# Nanobody contacts with a KTSC domain-containing protein

The target is a KTSC domain-containing protein from Sphingomonadales.

Target sequence: MPSSVIHSYAYDRASAALEVTFFSGRRYRYFLVPPYVADGLDQAFSMGRYFNERIRDRFPFEELETAAEAAISASAAISPGRGSQRRP

Starting nanobody, numbered sequentially along its chain: QVQLQESGGGLVQAGGSLRLSCAASERISRFIVMGWYRQAPGKEREFVATITRSDSTYYADSVKGRFTISRDNAKNTVYLQMNSLKPEDTAVYYCAAVTRPRRAVKAYWGQGTQVTVSS

Modelled complex:
Amino acid sequence: MPSSVIHSYAYDRASAALEVTFFSGRRYRYFLVPPYVADGLDQAFSMGRYFNERIRDRFPFEELETAAEAAISASAAISPGRGSQRRP
Amino acid sequence: QVQLQESGGGLVQAGGSLRLSCAASERISRFIVMGWYRQAPGKEREFVATITRSDSTYYADSVKGRFTISRDNAKNTVYLQMNSLKPEDTAVYYCAAVTRPRRAVKAYWGQGTQVTVSS
């Protein structure tokens, strides 16, 4: 398995969703992660090893747009779809 | 509001089998994922199995080869077939589901069904 270098993560207890952002900029949301598994990231000596052993391939997930991609998409939607082409 | 109702729990001898059912108040084809979790007295609620909308399945190491998760969209039900049961499988089993109303991920949990495996 390729090494995973985790930049940050956030866990939402109400939705049981764990969001993980890697230094590559790629982001993932893992579904139905028990709180004690997510809490293990806070206590892990190596977050990347913990993730690979306890989270990767153990929970269903989706890939999220990066913050940069989300900003670009929002800007593109504002400019071409609501831009001066349709307004004076 | 999603409501989940588990059934099929009970007392069974070690080596036996049980089939748990989870009926949903909404179409399960709309859920991103459904699954089974369990909690023994004094322990953390732990992952058992999940199934995605595309029928990908995930299992905890402790149940692989013994438990099978499946779903029947026509009956609006998710199942957990539990074979070769062991006393350590004794727990309350919870059904869970995830939906995304208006882009917000939400998780729902059932009330649980007791499984007791006697030695």

All structures and binding outcomes described here are computed predictions, and none has been measured in an assay.

## CDR3 and the neighbouring loops

With the binder swaps Val98 to Gln and Ala104 to Ser in place, the target is predicted to be engaged far worse than by the parent, the best design so far and at this point the starting one. In the parent, Val98 of CDR3 rests against target Phe31 and Leu32, while Ala104 makes no lasting contact. The variant cannot be placed reliably on the target. A polar amide probably suits this hydrophobic patch poorly, although the pairing leaves the cause open.

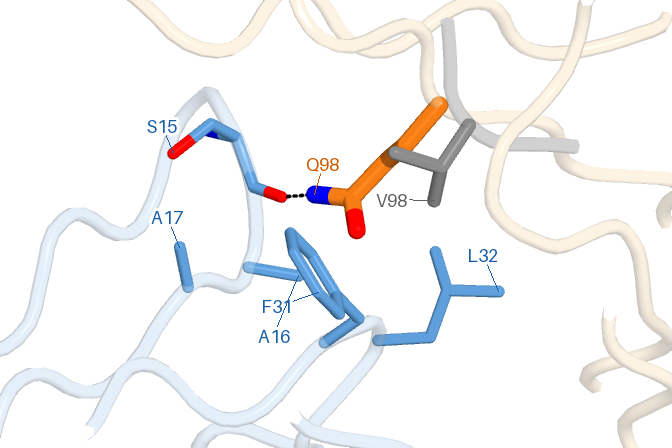
Val98 to Gln, with the old side chain in gray, the new one in orange, and target Ser15, Phe31 and Leu32 among the residues in blue. The close-ups each come from a single predicted structure, whose polar contacts are dashed; some don't hold up in repeat predictions, and the text doesn't count them.

Once Val98 to Gln is made together with Arg102 to Gly, the modelled interaction is severely undermined. Arg102, also in CDR3, has no stable contact to lose, and again no dependable binding arrangement emerges. Suspicion therefore falls on the shared swap at position 98.

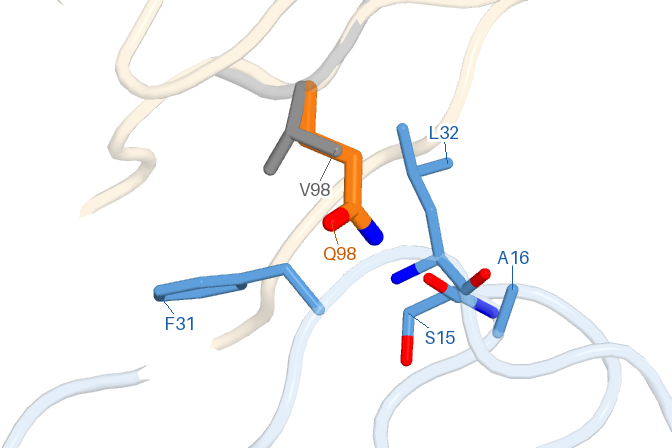
Val98 to Gln, overlaid on the parent's pose near target Ser15, Phe31 and Leu32.

The variant combining Val98 to Gln and Lys106 to Ala is built from the same parent, and is predicted to be much the weaker binder. Lys106 of CDR3 does not hold the target in the parent. The variant's placement is uncertain, but losing the valine's fit against target Phe31 and Leu32 remains the simplest explanation.

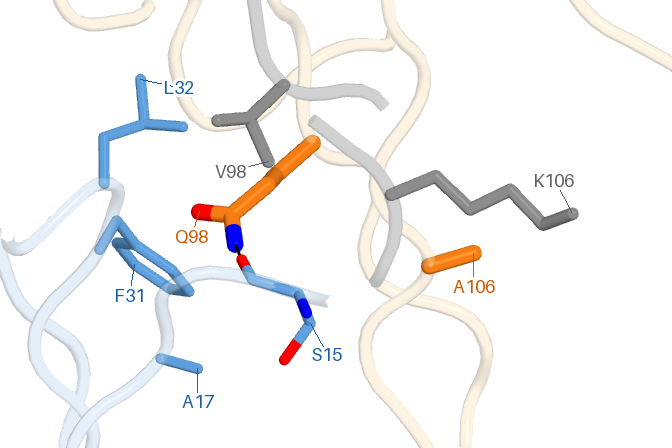
Val98 to Gln and Lys106 to Ala, with target Ser15, Ala17, Phe31 and Leu32.

By the computation, pairing Arg103 to Thr with Lys106 to Ala appears to be neutral. Neither CDR3 position touches the target consistently, before or after, so these positive charges seem dispensable here. With nothing gained, the parent is kept.

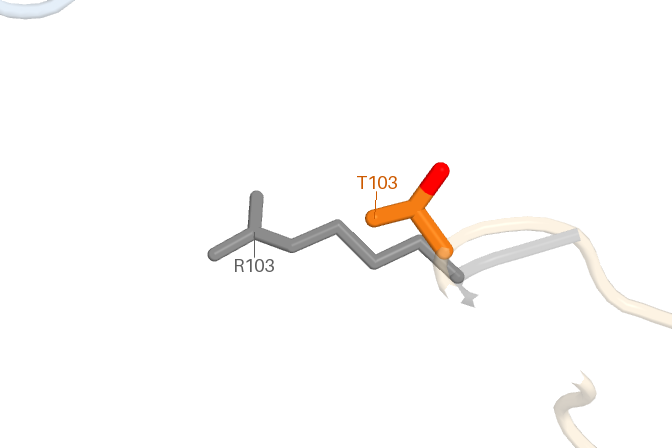
Arg103 to Thr, with no target residue near enough to be drawn.

Val98 to Gln with Arg103 to Thr, compared with the parent, is predicted to reduce affinity sharply. The model settles on no clear position for the binder. Since Thr103 is tolerated in the preceding variant, the glutamine is the likelier cause.

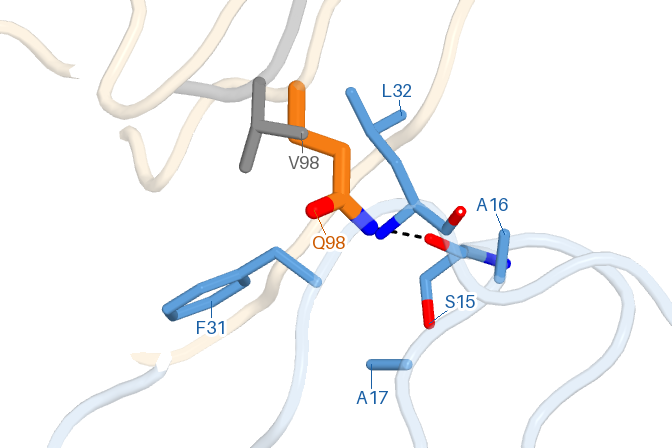
Val98 to Gln beside target Ser15, Ala16, Ala17, Phe31 and Leu32.

As for Arg30 to Ser with Ala104 to Ser, predicted binding is essentially unaffected. Position 30 in CDR1 and position 104 in CDR3 form no persistent contact with either the old or the new side chains. The parent stays, and the result suggests that Ser104 is not what harms the first variant.

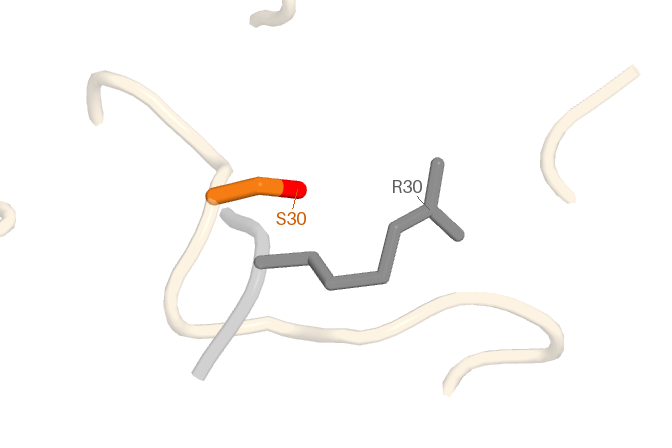
Arg30 to Ser, with no target residue within drawing distance.

With Ser56 to Lys and Val98 to Gln in place, the target is expected to be engaged far less well than by the parent. Ser56 of CDR2 has no regular partner on the target, and the variant lacks a trustworthy bound structure. That Gln98 fares badly alongside such different swaps strongly suggests that target Phe31 and Leu32 favor the compact, nonpolar valine.

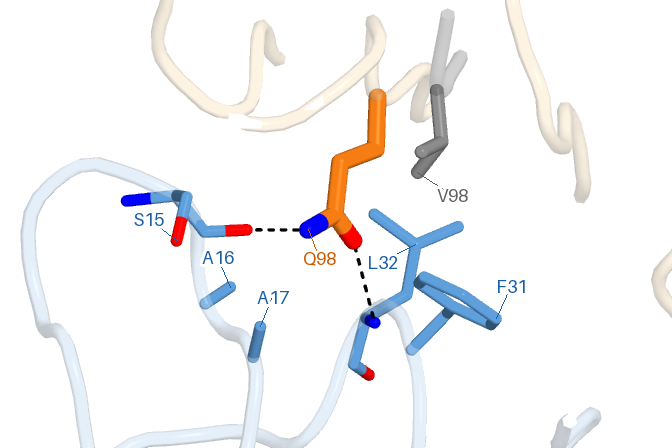
Val98 to Gln, shown with target Phe31, Leu32 and the stretch from Ser15 to Ala17.

## The middle and end of CDR3

Once Val105 to Tyr and Ala107 to Ser are made, the predicted interaction is undermined, though less severely. In the parent, Val105 lies against target Arg29 and Phe31, and Ala107 against target Ser15. The variant's own contacts cannot be assigned with confidence. Tyrosine may be too bulky, or serine may disturb a close fit, but the effects cannot be separated. The starting design remains the parent.

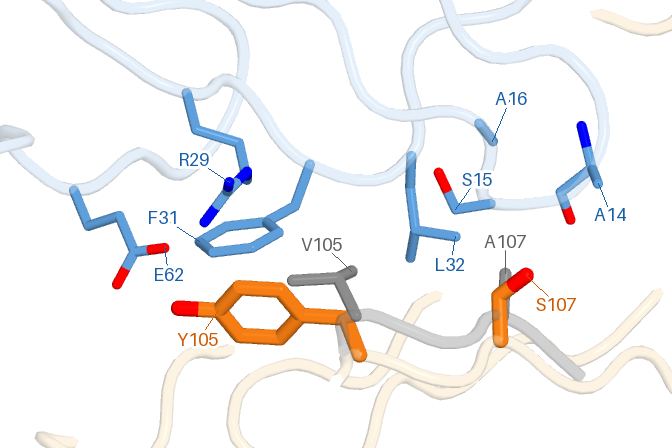
Val105 to Tyr and Ala107 to Ser, overlaid on the parent's pose with target Ser15, Arg29, Phe31 and Glu62.

The variant with Pro101 to Glu and Ala104 to Ser is built from that parent, and is predicted to be the stronger binder. Glu101, like the proline, finds no steady partner, and Ser104 only grazes target Arg29. However, binder Arg103 gains a backbone hydrogen bond to that same arginine. Proline restricts the backbone, so its removal may let the loop settle against the target, although neither swap is tested alone. Both are carried forward in the new parent.

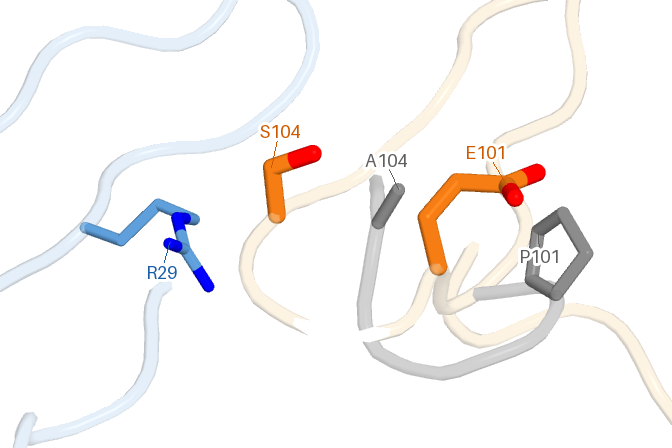
Pro101 to Glu and Ala104 to Ser, with target Arg29.

In the model, Arg102 to Gly together with Arg103 to Thr appears to boost binding. The contacts do not explain why: position 102 stays unengaged, and Thr103 keeps the backbone hydrogen bond to target Arg29. Less positive charge in a loop that approaches an arginine may help, as may the freedom of glycine. This variant becomes the parent.

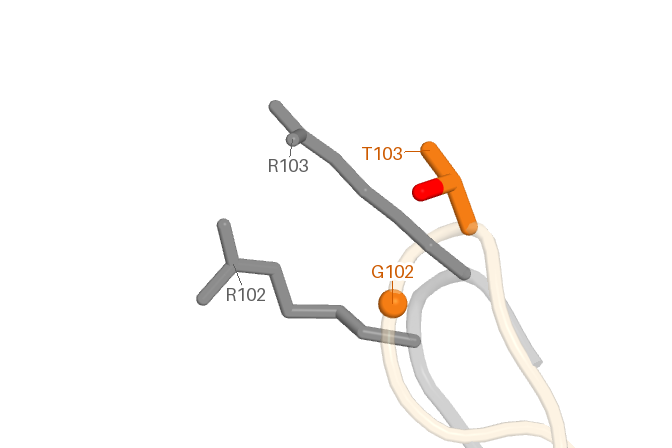
Arg102 to Gly and Arg103 to Thr, with no target residue close enough to appear.

## CDR2 alongside CDR3

Asp55 to Gly with Val98 to Gln, compared with the updated parent, is predicted to reduce affinity greatly. Position 55 in CDR2 has no settled contact in either form. This time the glutamine can be located: it lies against target Phe31 and Leu32 and forms hydrogen bonds to the backbone of target Ser15 and Leu32. Meanwhile, binder Thr50 loses its contact with target Pro60. Accommodating the longer side chain may shift the binder, and new hydrogen bonds need not repay the cost of taking an amide out of water. Neither swap is kept.

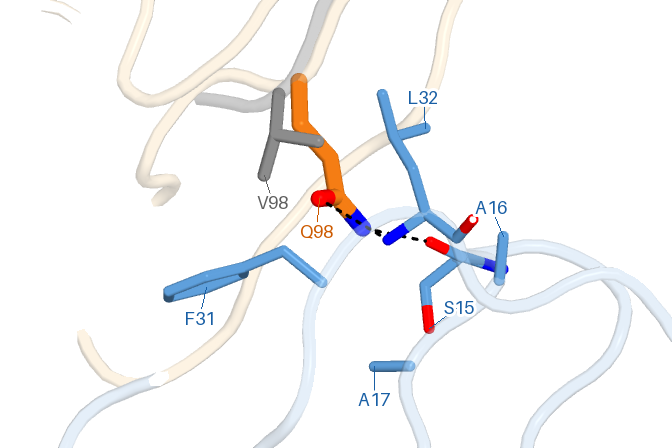
Val98 to Gln among target Ser15, Ala16, Ala17, Phe31 and Leu32.

In the case of Ser56 to Lys with Lys106 to Ala, predicted binding improves. The contacts offer no clear reason. Lys56 takes up no steady interaction, Ala106 brushes target Ser15 just as the lysine does, and binder Thr52 actually loses contact with target Pro60. The pair moves a positive charge from CDR3 to CDR2, which might suit the target better, but neither swap can be credited alone. Both pass into the parent.

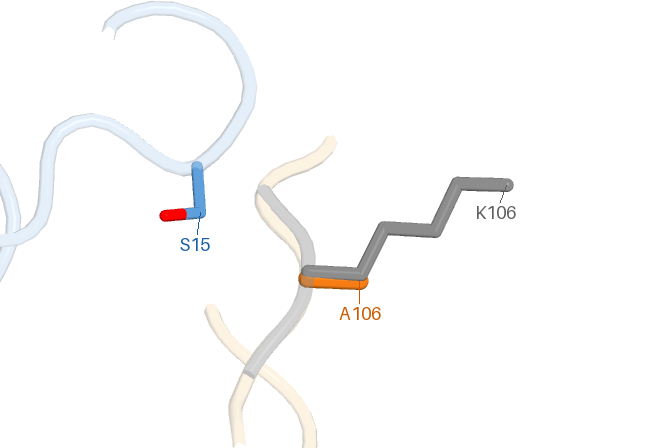
Lys106 to Ala next to target Ser15.

## Binder Tyr58 and the surface around target Phe31

With Tyr58 to Phe and Val105 to Leu in place, the target is predicted to be engaged far worse than by the parent. Like the tyrosine, Phe58 in CDR2 covers the target loop of Asp57, Arg58, Phe59 and Pro60, and Leu105 still meets target Arg29 and Phe31. Binder Thr52 regains target Pro60, but Thr103 loses its backbone hydrogen bond to target Arg29. The larger leucine may displace CDR3, or the tyrosine hydroxyl may matter. Even conservative swaps can be costly, and the parent stands.

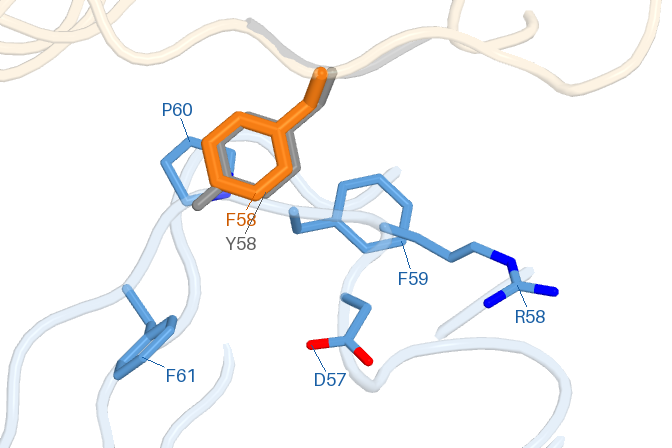
Tyr58 to Phe against target Asp57 through Phe61.

Once Tyr58 to Leu and Ser104 to Trp are made, the computed interaction is weakened. Leu58 reaches the same target loop, and Trp104, for all its size, only skims target Arg29. Binder Trp109 gains contact with target Leu32, while framework Glu46 and Phe47 lose target Tyr36 and Pro34, respectively. These changes suggest a shift in how the binder sits, perhaps because leucine cannot reproduce the flat face of a ring. The swaps are not retained.

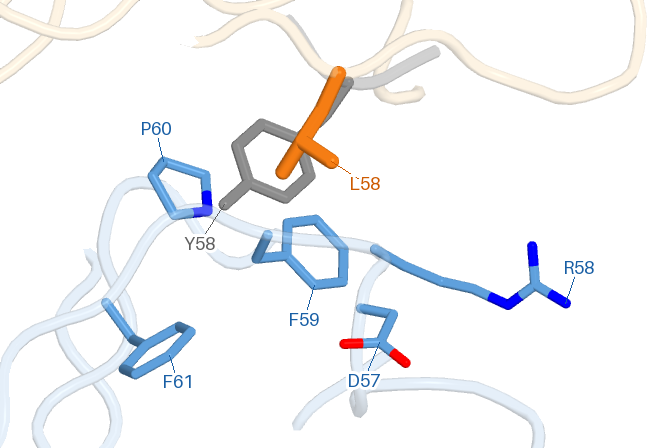
Tyr58 to Leu with target Asp57, Arg58, Phe59, Pro60 and Phe61.

The variant carrying Val98 to Tyr and Val105 to Trp is built from the same parent, and is predicted to be by far the weaker binder. Both valines lean on target Phe31, with Val98 also meeting target Leu32 and Val105 target Arg29. With aromatic replacements, no convincing complex is found. These sites probably have little spare room, so hydrophobic surface alone seems insufficient.

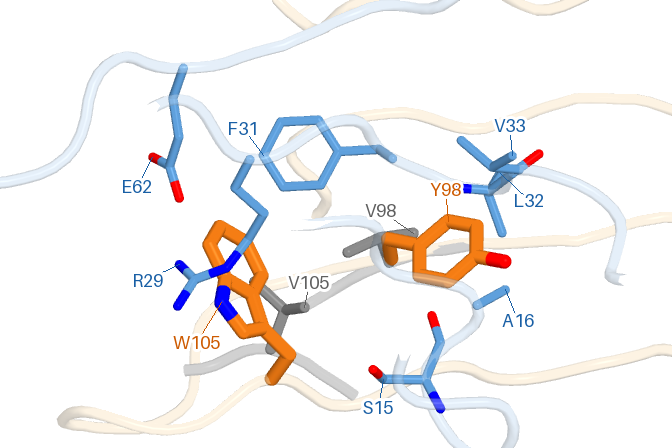
Val98 to Tyr and Val105 to Trp, overlaid on the parent's pose with target Ser15, Arg29, Phe31 and Leu32.

According to the prediction, Tyr58 to Gln with Ser104 to Asp appears to compromise binding severely. Gln58 forms hydrogen bonds to the backbone of target Asp57 and Phe59, but its close packing shrinks to Arg58 and Phe59, leaving out Pro60. Asp104 forms a salt bridge with target Arg29, yet also approaches the negatively charged target Glu19. Lost ring contact and charge repulsion plausibly outweigh the new polar bonds. The parent is unchanged.

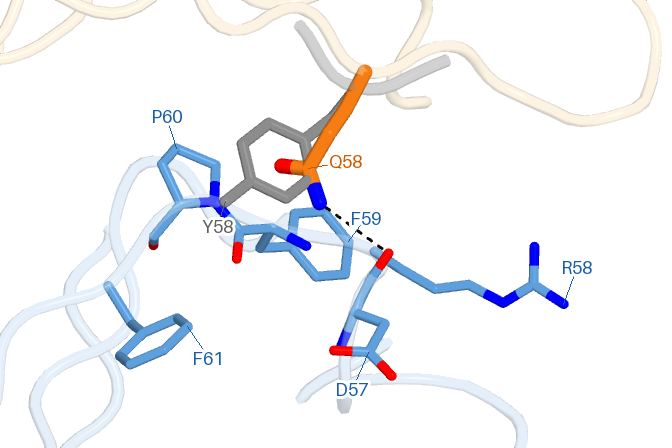
Tyr58 to Gln beside the target segment from Asp57 to Phe61.

Ile32 to Arg with Tyr58 to Asp, compared with the parent, is predicted to reduce affinity steeply. In the parent, Ile32 of CDR1 sits against target Phe31, and Tyr58 spans target Asp57 to Pro60. The variant has no well-defined placement. Both swaps put charge where a largely nonpolar side chain meets the target, and Asp58 might also be repelled by target Asp57, so either could be responsible. Neither is adopted.

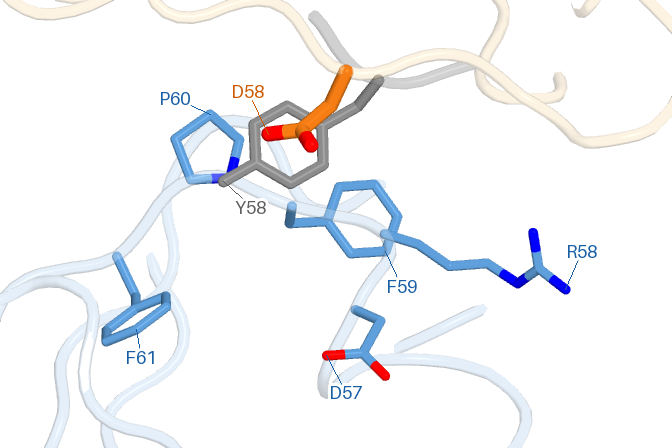
Tyr58 to Asp near target Asp57, Arg58, Phe59 and Pro60.

## The interface as a whole

The best design overall carries Ser56 to Lys, Pro101 to Glu, Arg102 to Gly, Arg103 to Thr, Ala104 to Ser and Lys106 to Ala. It is predicted to bind far better than the starting design, and its interface is modelled with moderate confidence.

Final sequence: QVQLQESGGGLVQAGGSLRLSCAASERISRFIVMGWYRQAPGKEREFVATITRSDKTYYADSVKGRFTISRDNAKNTVYLQMNSLKPEDTAVYYCAAVTREGTSVAAYWGQGTQVTVSS

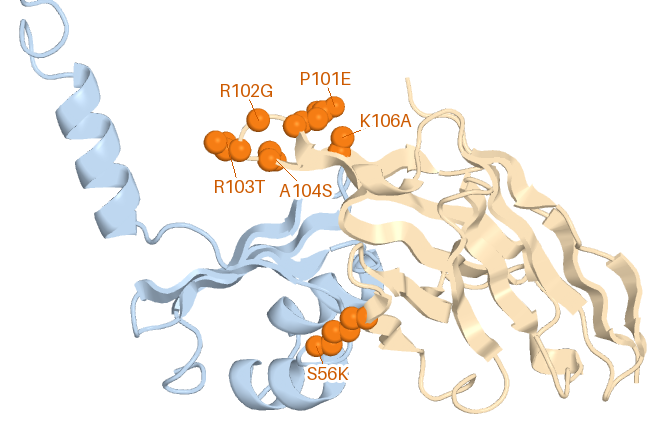
The whole final complex, with the target in pale blue, the binder in pale orange and the side chains that differ from the start as orange spheres.

The predictions favor compact hydrophobic side chains around target Phe31 and Leu32, supplied by binder Ile32, Val33, Ala96, Val98 and Val105. They also favor tyrosine at binder position 58 across the target loop from Asp57 to Pro60, supported by Phe47 and Thr50. Other modelled contacts persist but are not tested by any swap: binder Tyr37 hydrogen-bonds to the backbone of target Leu32, and binder Asp61 and Arg100 form salt bridges with target Arg58 and Glu62, respectively.

The predicted gains come from paired swaps outside this core. Together they favor a less positive, probably more adaptable CDR3 with a backbone hydrogen bond between position 103 and target Arg29. The predictions disfavor variants that put glutamine at binder position 98, enlarge Val98 or Val105, replace Tyr58 or bring charge to position 32, although each of these is seen only alongside another swap. Throughout, they favor keeping the existing close fit over trading it for additional polar bonds.